# Nanobody mutations at the interface with a cupin domain

The target is a cupin domain-containing protein from a Chloroflexota bacterium.

Target sequence: MAEKKKSATKLRPVEGQVHEFPVLGEMTGLLQRVRANKSKRTESSLLKTGPFRITVVALDTGGQLQDHAVDGPFTVQCLLGRVALSIGGREHRLTTGDVLVAEAAMPHDISAEEASVLLVTVAAAGP

Starting nanobody, numbered sequentially along the chain: EVQLVESGGGLVRAGGSLRLSCAASLRTSDFNINAMGWFRQDPGKEREFVAAINIHFSSTSYPDSVKGRFTISKDNARNAVYLQMNNLKPEDTAVYYCAVEEAVDLWDFDYIYWGQGTQVTVSS

Predicted starting complex, target first:
């Protein structure tokens, strides 16, 4: 049995200061993995330390990110699909290519109307 | 909510090779793996990072001590990673631990789960 532990030790599967990720080329694999998840959601952190954080989120139809909060201004870009995003008392629909920008830390919910891949970038307040 | 099973350790002469395997068995389908990797440890010392791979994008990292000799790879269908260790040296002798990073919190911290370890012994 593996023990769950919040850790100062981090896996950092990148080297150097410049990183390239073939996000569009890997979407099929992400969507295949999300269909295997009961939650209908999977995430991959591209960069999770330093001045900004970048995460790719895959959602199958009906998948959700609820009570999601970030610690700074952020963007959500729909790379593929269609999602409904509730923030600041309003609903926004994002389809392929659309970008939502929030200039402050704001709680939000995201719900996928079809299989979707999102790119989420946060301007972090710091470590 | 994850069980890690390492295998492939053993005794080998200096200059030889070993391939370690680690399979992650998920107790629930809600477990999101972000990265997997390997650490190693001598008795009485802290664990030393050996290799990491992003499960989705296959980017990797290694410390200088093993770069060019060790290669990490993945099999997403099995939630497994492998460590090919070539040109082994006596200083590579250690218990090797599989590590899995769960993506629970997109922004702050991920949790690390550890296997029970597999012994690698490199004789002169």
């Amino acid at each position: 049995m593996a023990e769950k532990k919040k850790s100062a030790t981090k896996l950092r599967p990148v080297e150097g200061q410049v990183h390239e990720f073939p996000v569009l080329g890997e979407m099929t694999g992400l969507l295949q993995r999300v269909r295997a998840n009961k939650s209908k959601r999977t995430e991959s952190s591209l960069l999770k330390t330093g001045p900004f954080r970048i995460t790719v989120v895959a959602l199958d139809t009906g998948g959700q990110l609820q009570d999601h909060a970030v610690d700074g201004p952020f963007t959500v870009q729909c790379l593929l699909g269609r999602v409904a995003l509730s923030i600041g008392g309003r609903e926004h629909r994002l389809t392929t290519g659309d970008v939502l920008v929030a200039e402050a830390a704001m709680p939000h919910d995201i719900s996928a109307e079809e299989a979707s891949v999102l790119l989420v970038t946060v301007a972090a307040a710091g470590p | 909510e994850v069980q890690l099973v390492e295998s492939g350790g053993g005794l080998v002469r200096a200059g030889g090779s070993l391939r370690l395997s680690c399979a992650a068995s998920l107790r629930t389908s809600d477990f999101n793996i972000n990265a997997m990797g390997w650490f190693r440890q001598d008795p009485g010392k802290e664990r030393e990072f050996v290799a990491a791979i992003n499960i989705h994008f296959s980017s990797t990292s290694y410390p200088d001590s093993v770069k060019g000799r060790f290669t990490i790879s993945k099999d997403n269908a099995r939630n497994a990673v492998y460590l090919q260790m070539n040109n082994l040296k006596p200083e590579d002798t250690a218990v090797y631990y599989c590590a899995v990073e769960e993506a629970v919190d997109l922004w702050d911290f991920d949790y690390i789960y550890w296997g029970q370890g597999t012994q690698v012994t490199v004789s002169s």

All structures and binding changes described here are computed predictions, not measurements.

## The three binding loops

Round 1 applies F31->D + H56->I + S59->I to the starting nanobody, and predicted affinity increases. In CDR1, F31 has no stable partner, whereas aspartate forms a salt bridge with target R33 and backbone hydrogen bonds to target R33, N37 and T42. In CDR2, I56 keeps histidine's packing on target L30, R33 and S44, while I59 trades a hydrogen bond to the target P13 backbone for nonpolar contact with target F21. Charge pairing and hydrophobic burial may both contribute. This variant becomes the template, the best design so far, on which new mutations are made and judged.

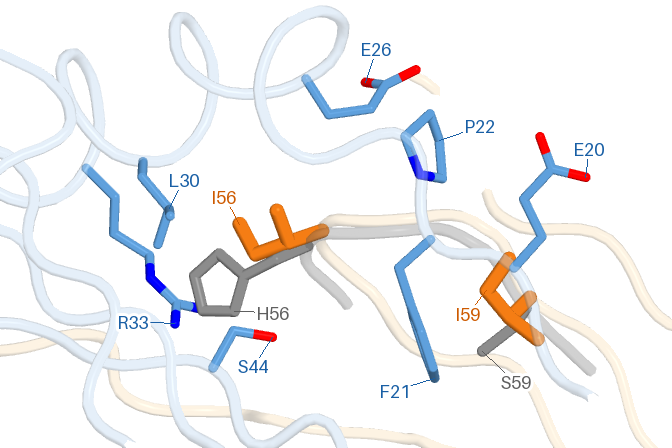
H56->I + S59->I near target F21, L30, R33 and S44, with old side chains gray, new ones orange and target residues blue. Here and below, any dashes link polar atoms that lie close in one sampled model; the text follows the consensus of the predictions, so the two can differ.

In round 2, N32->G + D110->G + Y111->L gives a large predicted loss. The glycines remove a hydrogen bond to target T42 and a salt bridge with target K48, respectively, while leucine keeps tyrosine's contacts with target K4 and K6. Added loop flexibility may compound the missing polar contacts.

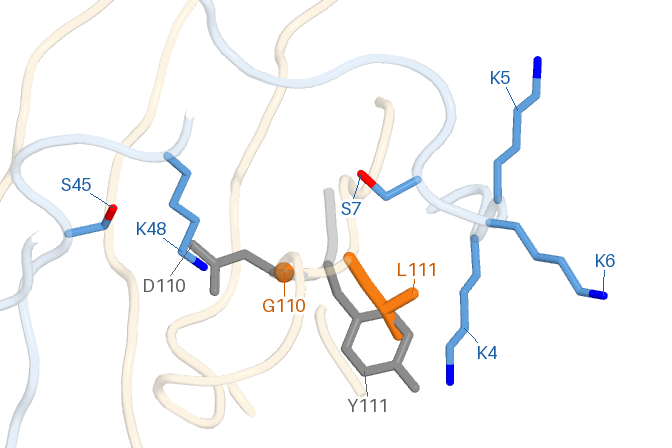
D110->G + Y111->L near target K4, K6, S7 and K48.

Round 3, L106->P + W107->Y + F109->Y, outperforms the template in silico. Proline retains leucine's packing on target T55, V57 and L65 and may stiffen CDR3. Y107 keeps tryptophan's contacts, including target V120 and V122, reaches target L65, and hydrogen-bonds to target H108, suggesting that a hydroxyl-bearing ring suits this mostly nonpolar pocket. Y109 adds contact with target K48. All three mutations are carried forward.

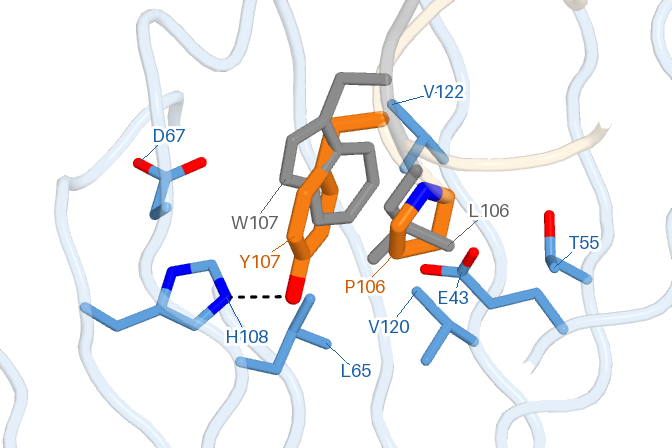
W107->Y + L106->P among target T55, L65, H108, V120 and V122.

With I56->F + A103->I + D110->E in round 4, predicted affinity decreases. The larger F56 and I103 additionally reach target G29 and S45, respectively. Glutamate, however, loses aspartate's hydrogen bonds to target S7 and S45 and its salt bridge with target K48. The extra bulk apparently brings too little in return.

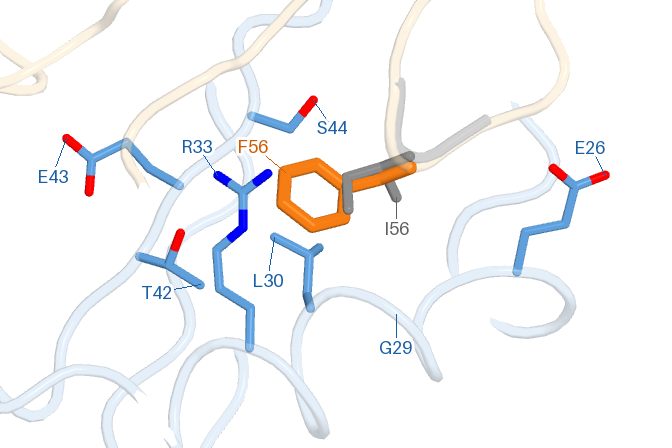
I56->F beside target G29, L30, R33 and S44.

## CDR1 and the target's basic residues

The round 5 variant, D31->N + N32->Y + D105->E, is expected to be a much weaker binder. Neutral N31 loses the salt bridge with target R33 along with its backbone bonds, and Y32 rests against target T42 without hydrogen bonding. E105 gives up a backbone bond to target K48. Disruption of the polar CDR1 network is a plausible cause.

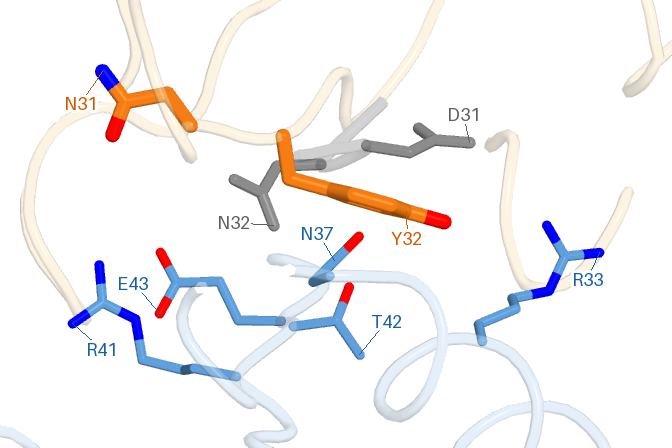
N32->Y + D31->N near target R33, N37 and T42.

Round 6 introduces D31->L + A35->S + Y111->W, which is predicted to be severely damaging. Leucine still lies against target R33 but cannot pair with its charge. S35 exchanges packing on target L11 for a hydrogen bond to target R12, and W111 moves from target K4–K6 to L11. The missing salt bridge is again a suspect, though not isolated.

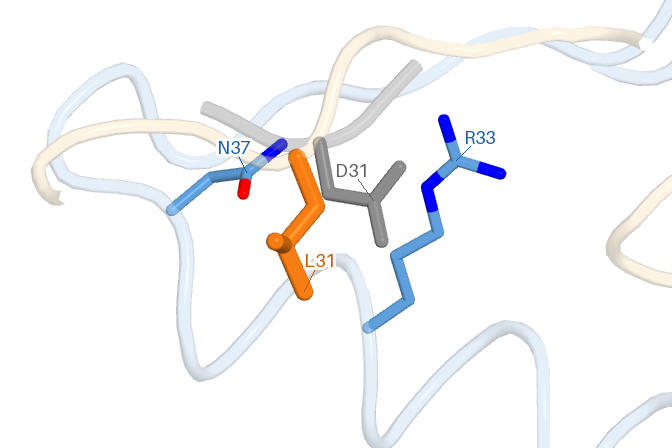
D31->L beside target R33 and N37.

In round 7, S29->D + A52->D + S58->G yields a predicted gain. D29 adds a salt bridge to the existing contact with target K38. Position 52, formerly against target L11, now pairs with target R12 and K48, while position 58 has no lasting contact before or after. The binder shifts, and matching acids to these basic residues probably helps. This variant becomes the template.

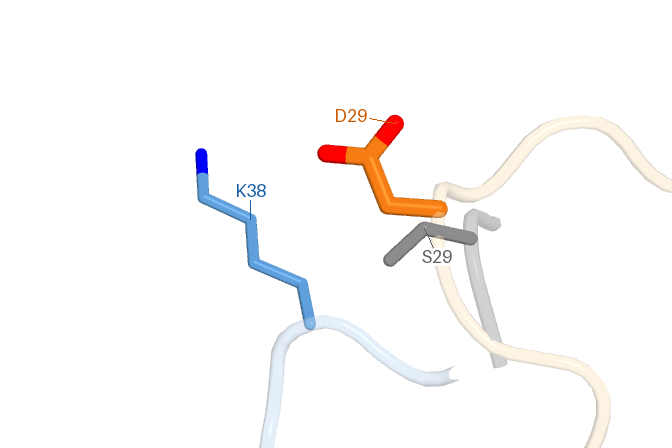
S29->D beside target K38.

## The CDR2 and CDR3 surfaces

Round 8, A103->V + D105->E + D110->E, is predicted to be tolerated, with essentially no change. Valine contacts target E43 as alanine does, E105 leaves target A69, and E110 loses aspartate's hydrogen bonds to target S7–T9. Those bonds may be dispensable, or offset by a new salt bridge between binder D108 and target R53. The template stays.

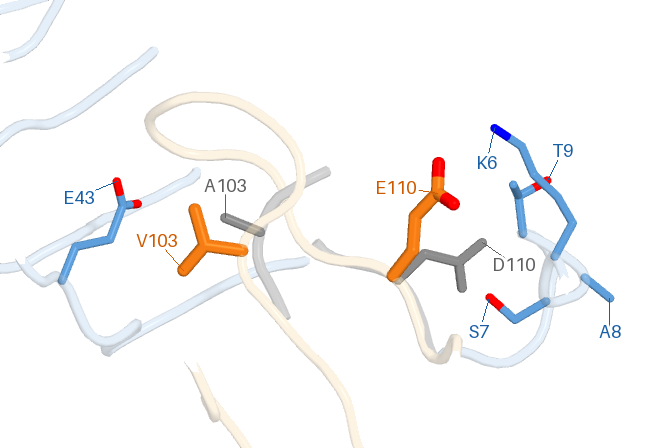
D110->E + A103->V near target S7, A8, T9 and E43.

Predicted affinity decreases in round 9 with D52->W + I55->Y + I59->M.

Hmm.

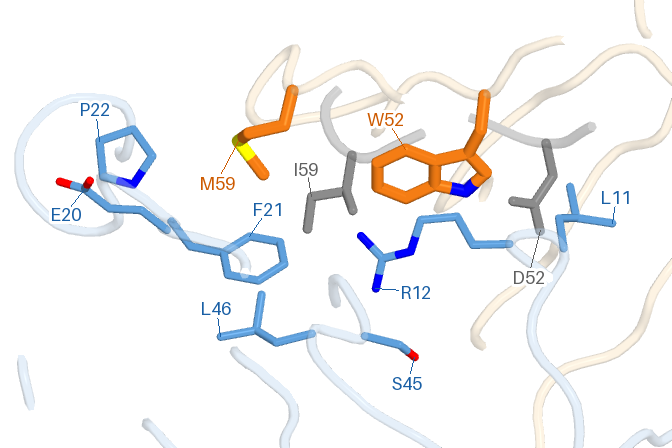
D52->W + I59->M near target L11, R12, F21 and L46.

Round 10, I56->H + Y107->G + D110->E, underperforms in silico. Glycine keeps a backbone bond to target E43 but empties the pocket around target L65, H108 and V120, which is the likeliest cost. H56 adds hydrogen bonds to target R33 and S44, and E110 trades its bonds to target S7–T9 for a salt bridge with target K6.

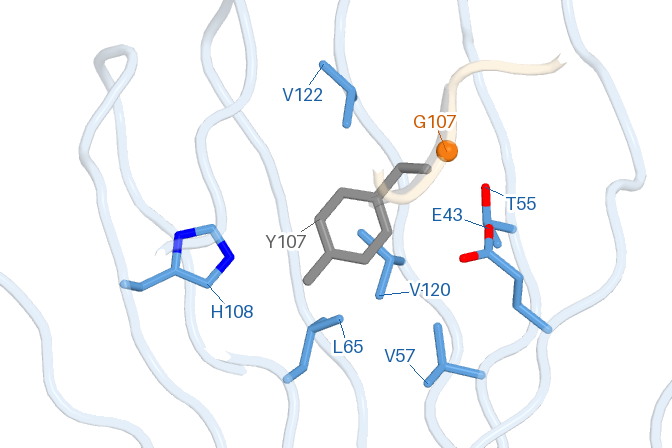
Y107->G among target T55, V57, L65, H108, V120 and V122.

## CDR1 along target R33 to S45

In round 11, D31->N + I33->T + Y111->S brings a predicted loss. Asparagine hydrogen-bonds to target R33 in place of the salt bridge, T33 preserves its backbone bond, and S111 gives up tyrosine's packing on target A8 and T9. The binder also repositions, so lost charge, lost packing and altered geometry may all matter.

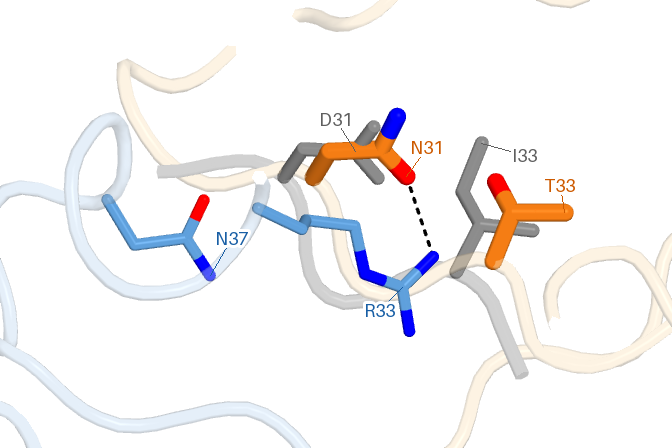
D31->N + I33->T beside target R33 and N37.

Round 12 makes I33->R + N34->D + Y111->F, and the result is expected to be a weaker binder. The new arginine keeps the backbone bond to target R33, although it may bring like charges close. D34 gains a salt bridge with target K10 but loses the bond to the target S45 side chain, and F111 leaves target A8 and T9 for K6. With the pose altered, the contacts identify no single cause.

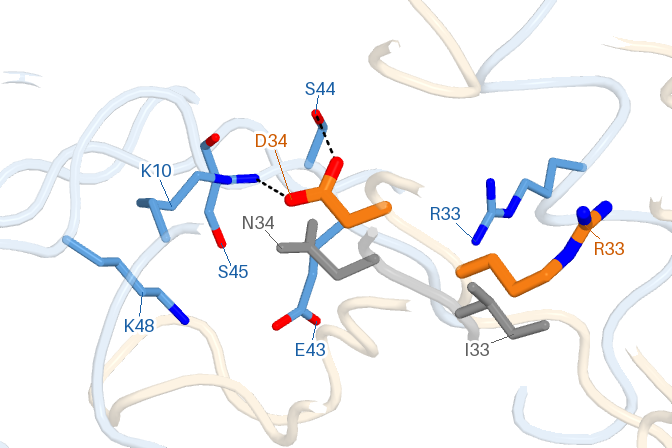
N34->D + I33->R near target K10, R33, S44 and S45.

For N32->Q + N54->S + Y107->N in round 13, predicted affinity decreases sharply. In the template, N32 bonds to target N37 and T42, N54 bonds to target S44 and S45, and Y107 fills the pocket. The variant cannot be placed reliably on the target, so its contacts offer no explanation.

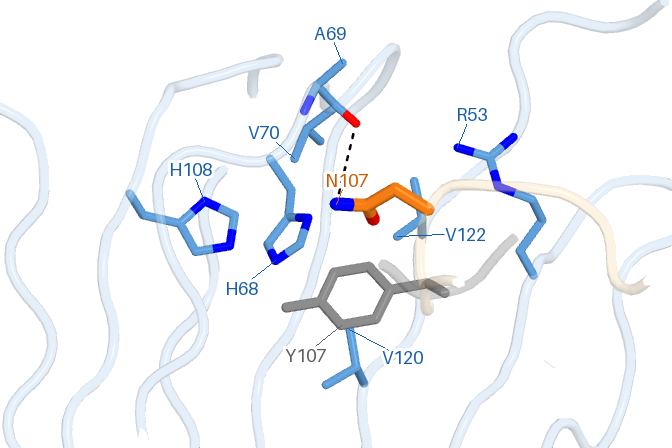
Y107->N with target V70, H108, V120 and V122.

Round 14, D30->I + D31->Y + P106->H, is predicted to be highly damaging. Isoleucine cannot reproduce aspartate's hydrogen bonds to target K38 and S39, and Y31 contacts target R33 without a salt bridge. Binder D29 also loses target K38. H106 gains a hydrogen bond to target E43, apparently too little to offset the CDR1 losses.

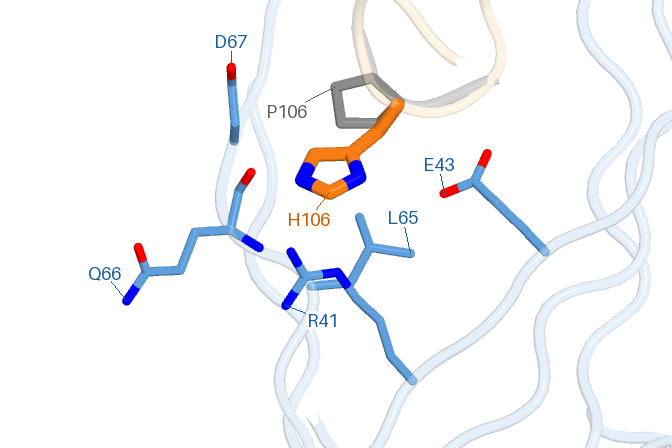
P106->H near target R41, E43, L65 and D67.

In round 15, D30->N + D31->Q + Y111->W underperforms the template in silico. N30 preserves aspartate's contacts, whereas Q31 keeps backbone bonds but loses the salt bridge with target R33. W111 moves from target A8 and T9 to K6 as the binder shifts. Retained hydrogen bonding may explain why the loss is smaller than in round 14.

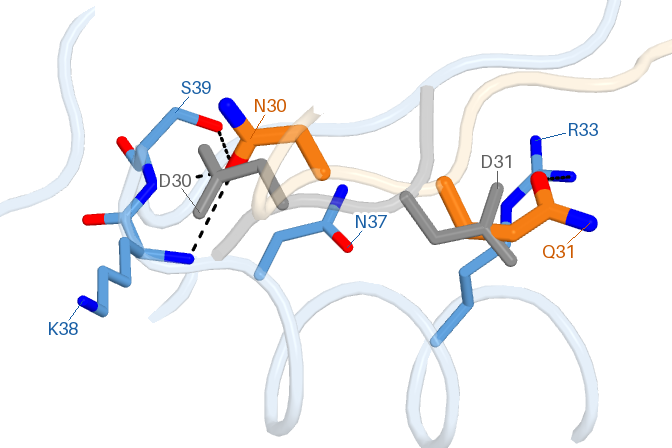
D30->N + D31->Q beside target R33, N37, K38 and S39.

## The CDR2 flank and the CDR3 aromatics

Round 16, D52->Y + I55->G + S61->G, produces a large predicted loss. Like tryptophan in round 9, tyrosine lies against target L11 and R12 but forfeits the salt bridges with target R12 and K48. Both variants shift the pose, and position 55 stays without a stable partner in each, so the missing acid is a plausible shared cause. Where M59 in round 9 keeps target F21 but loses target L46, G61 here removes hydrogen bonds to target R12 and E15.

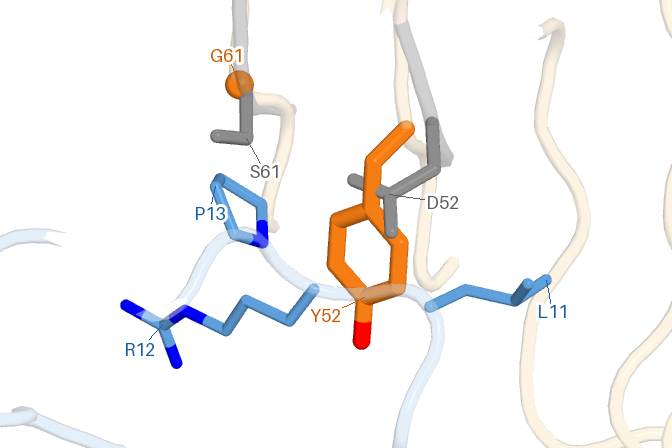
D52->Y + S61->G near target L11, R12 and P13, with the old binder laid onto the new pose.

The round 17 variant, I33->F + S61->N + Y107->N, is expected to be a far weaker binder. F33 keeps its backbone bond, but N61 loses serine's bonds to target R12 and E15. In a shifted pose, N107 contacts target H68 and V70 instead of filling the pocket, for which it is probably too small and polar.

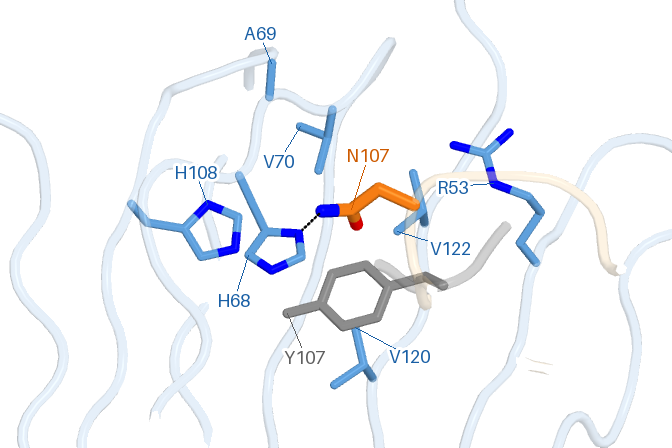
Y107->N near target H68, V70, H108 and V120.

With D30->A + Y109->H + Y111->L in round 18, predicted affinity decreases greatly. Alanine loses the hydrogen bonds to target K38 and S39. H109 leaves target E43 and S45 for K6 and S7, and L111 leaves target A8 and T9 for K4 and K6. Binder D31 also loses its salt bridge, suggesting that the displacement disturbs both loops.

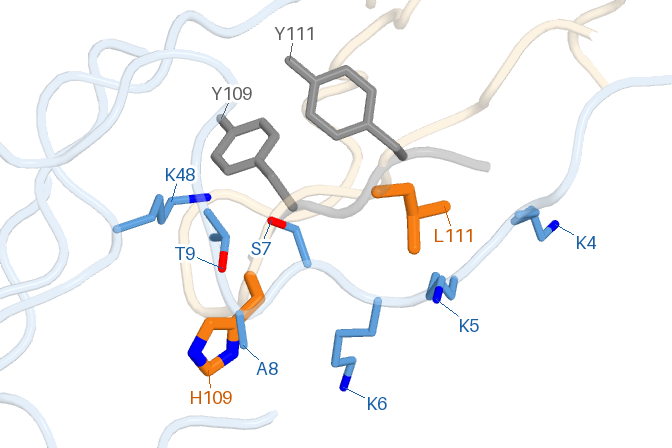
Y109->H + Y111->L near target K4, K6, S7, A8 and T9.

## What the target wants from a binder

The best design is the round 7 template, which carries the mutations of rounds 1, 3 and 7 and is expected to be a much stronger binder than the starting nanobody.

Final sequence: EVQLVESGGGLVRAGGSLRLSCAASLRTDDDNINAMGWFRQDPGKEREFVADINIIFGITSYPDSVKGRFTISKDNARNAVYLQMNNLKPEDTAVYYCAVEEAVDPYDYDYIYWGQGTQVTVSS

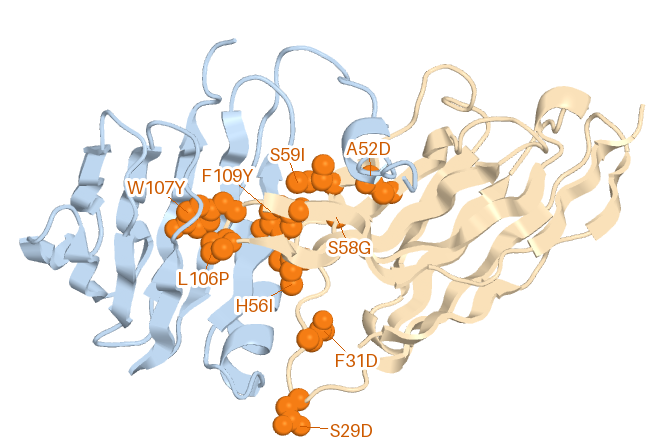
The whole final complex, with the target pale blue, the binder pale orange and side chains that differ from the start as orange spheres.

Because mutations come in groups, individual preferences remain inferences. The predictions favor aspartates facing the target's basic residues: binder D29 at target K38, D31 at target R33, and D52 at target R12 and K48. They also favor small hydrogen-bonding side chains at binder positions 30, 32, 34 and 61, and isoleucines at 56 and 59 against target L30, F21 and L46. In CDR3, they favor P106 beside a Y107 that fills the nonpolar pocket and bonds to target H108, with tyrosines at 109 and 111.

Conservative changes at binder positions 103, 105 and 110 can be tolerated together. The predictions disfavor neutralizing D31, placing aromatics at 52, making position 30 nonpolar, or shrinking Y107.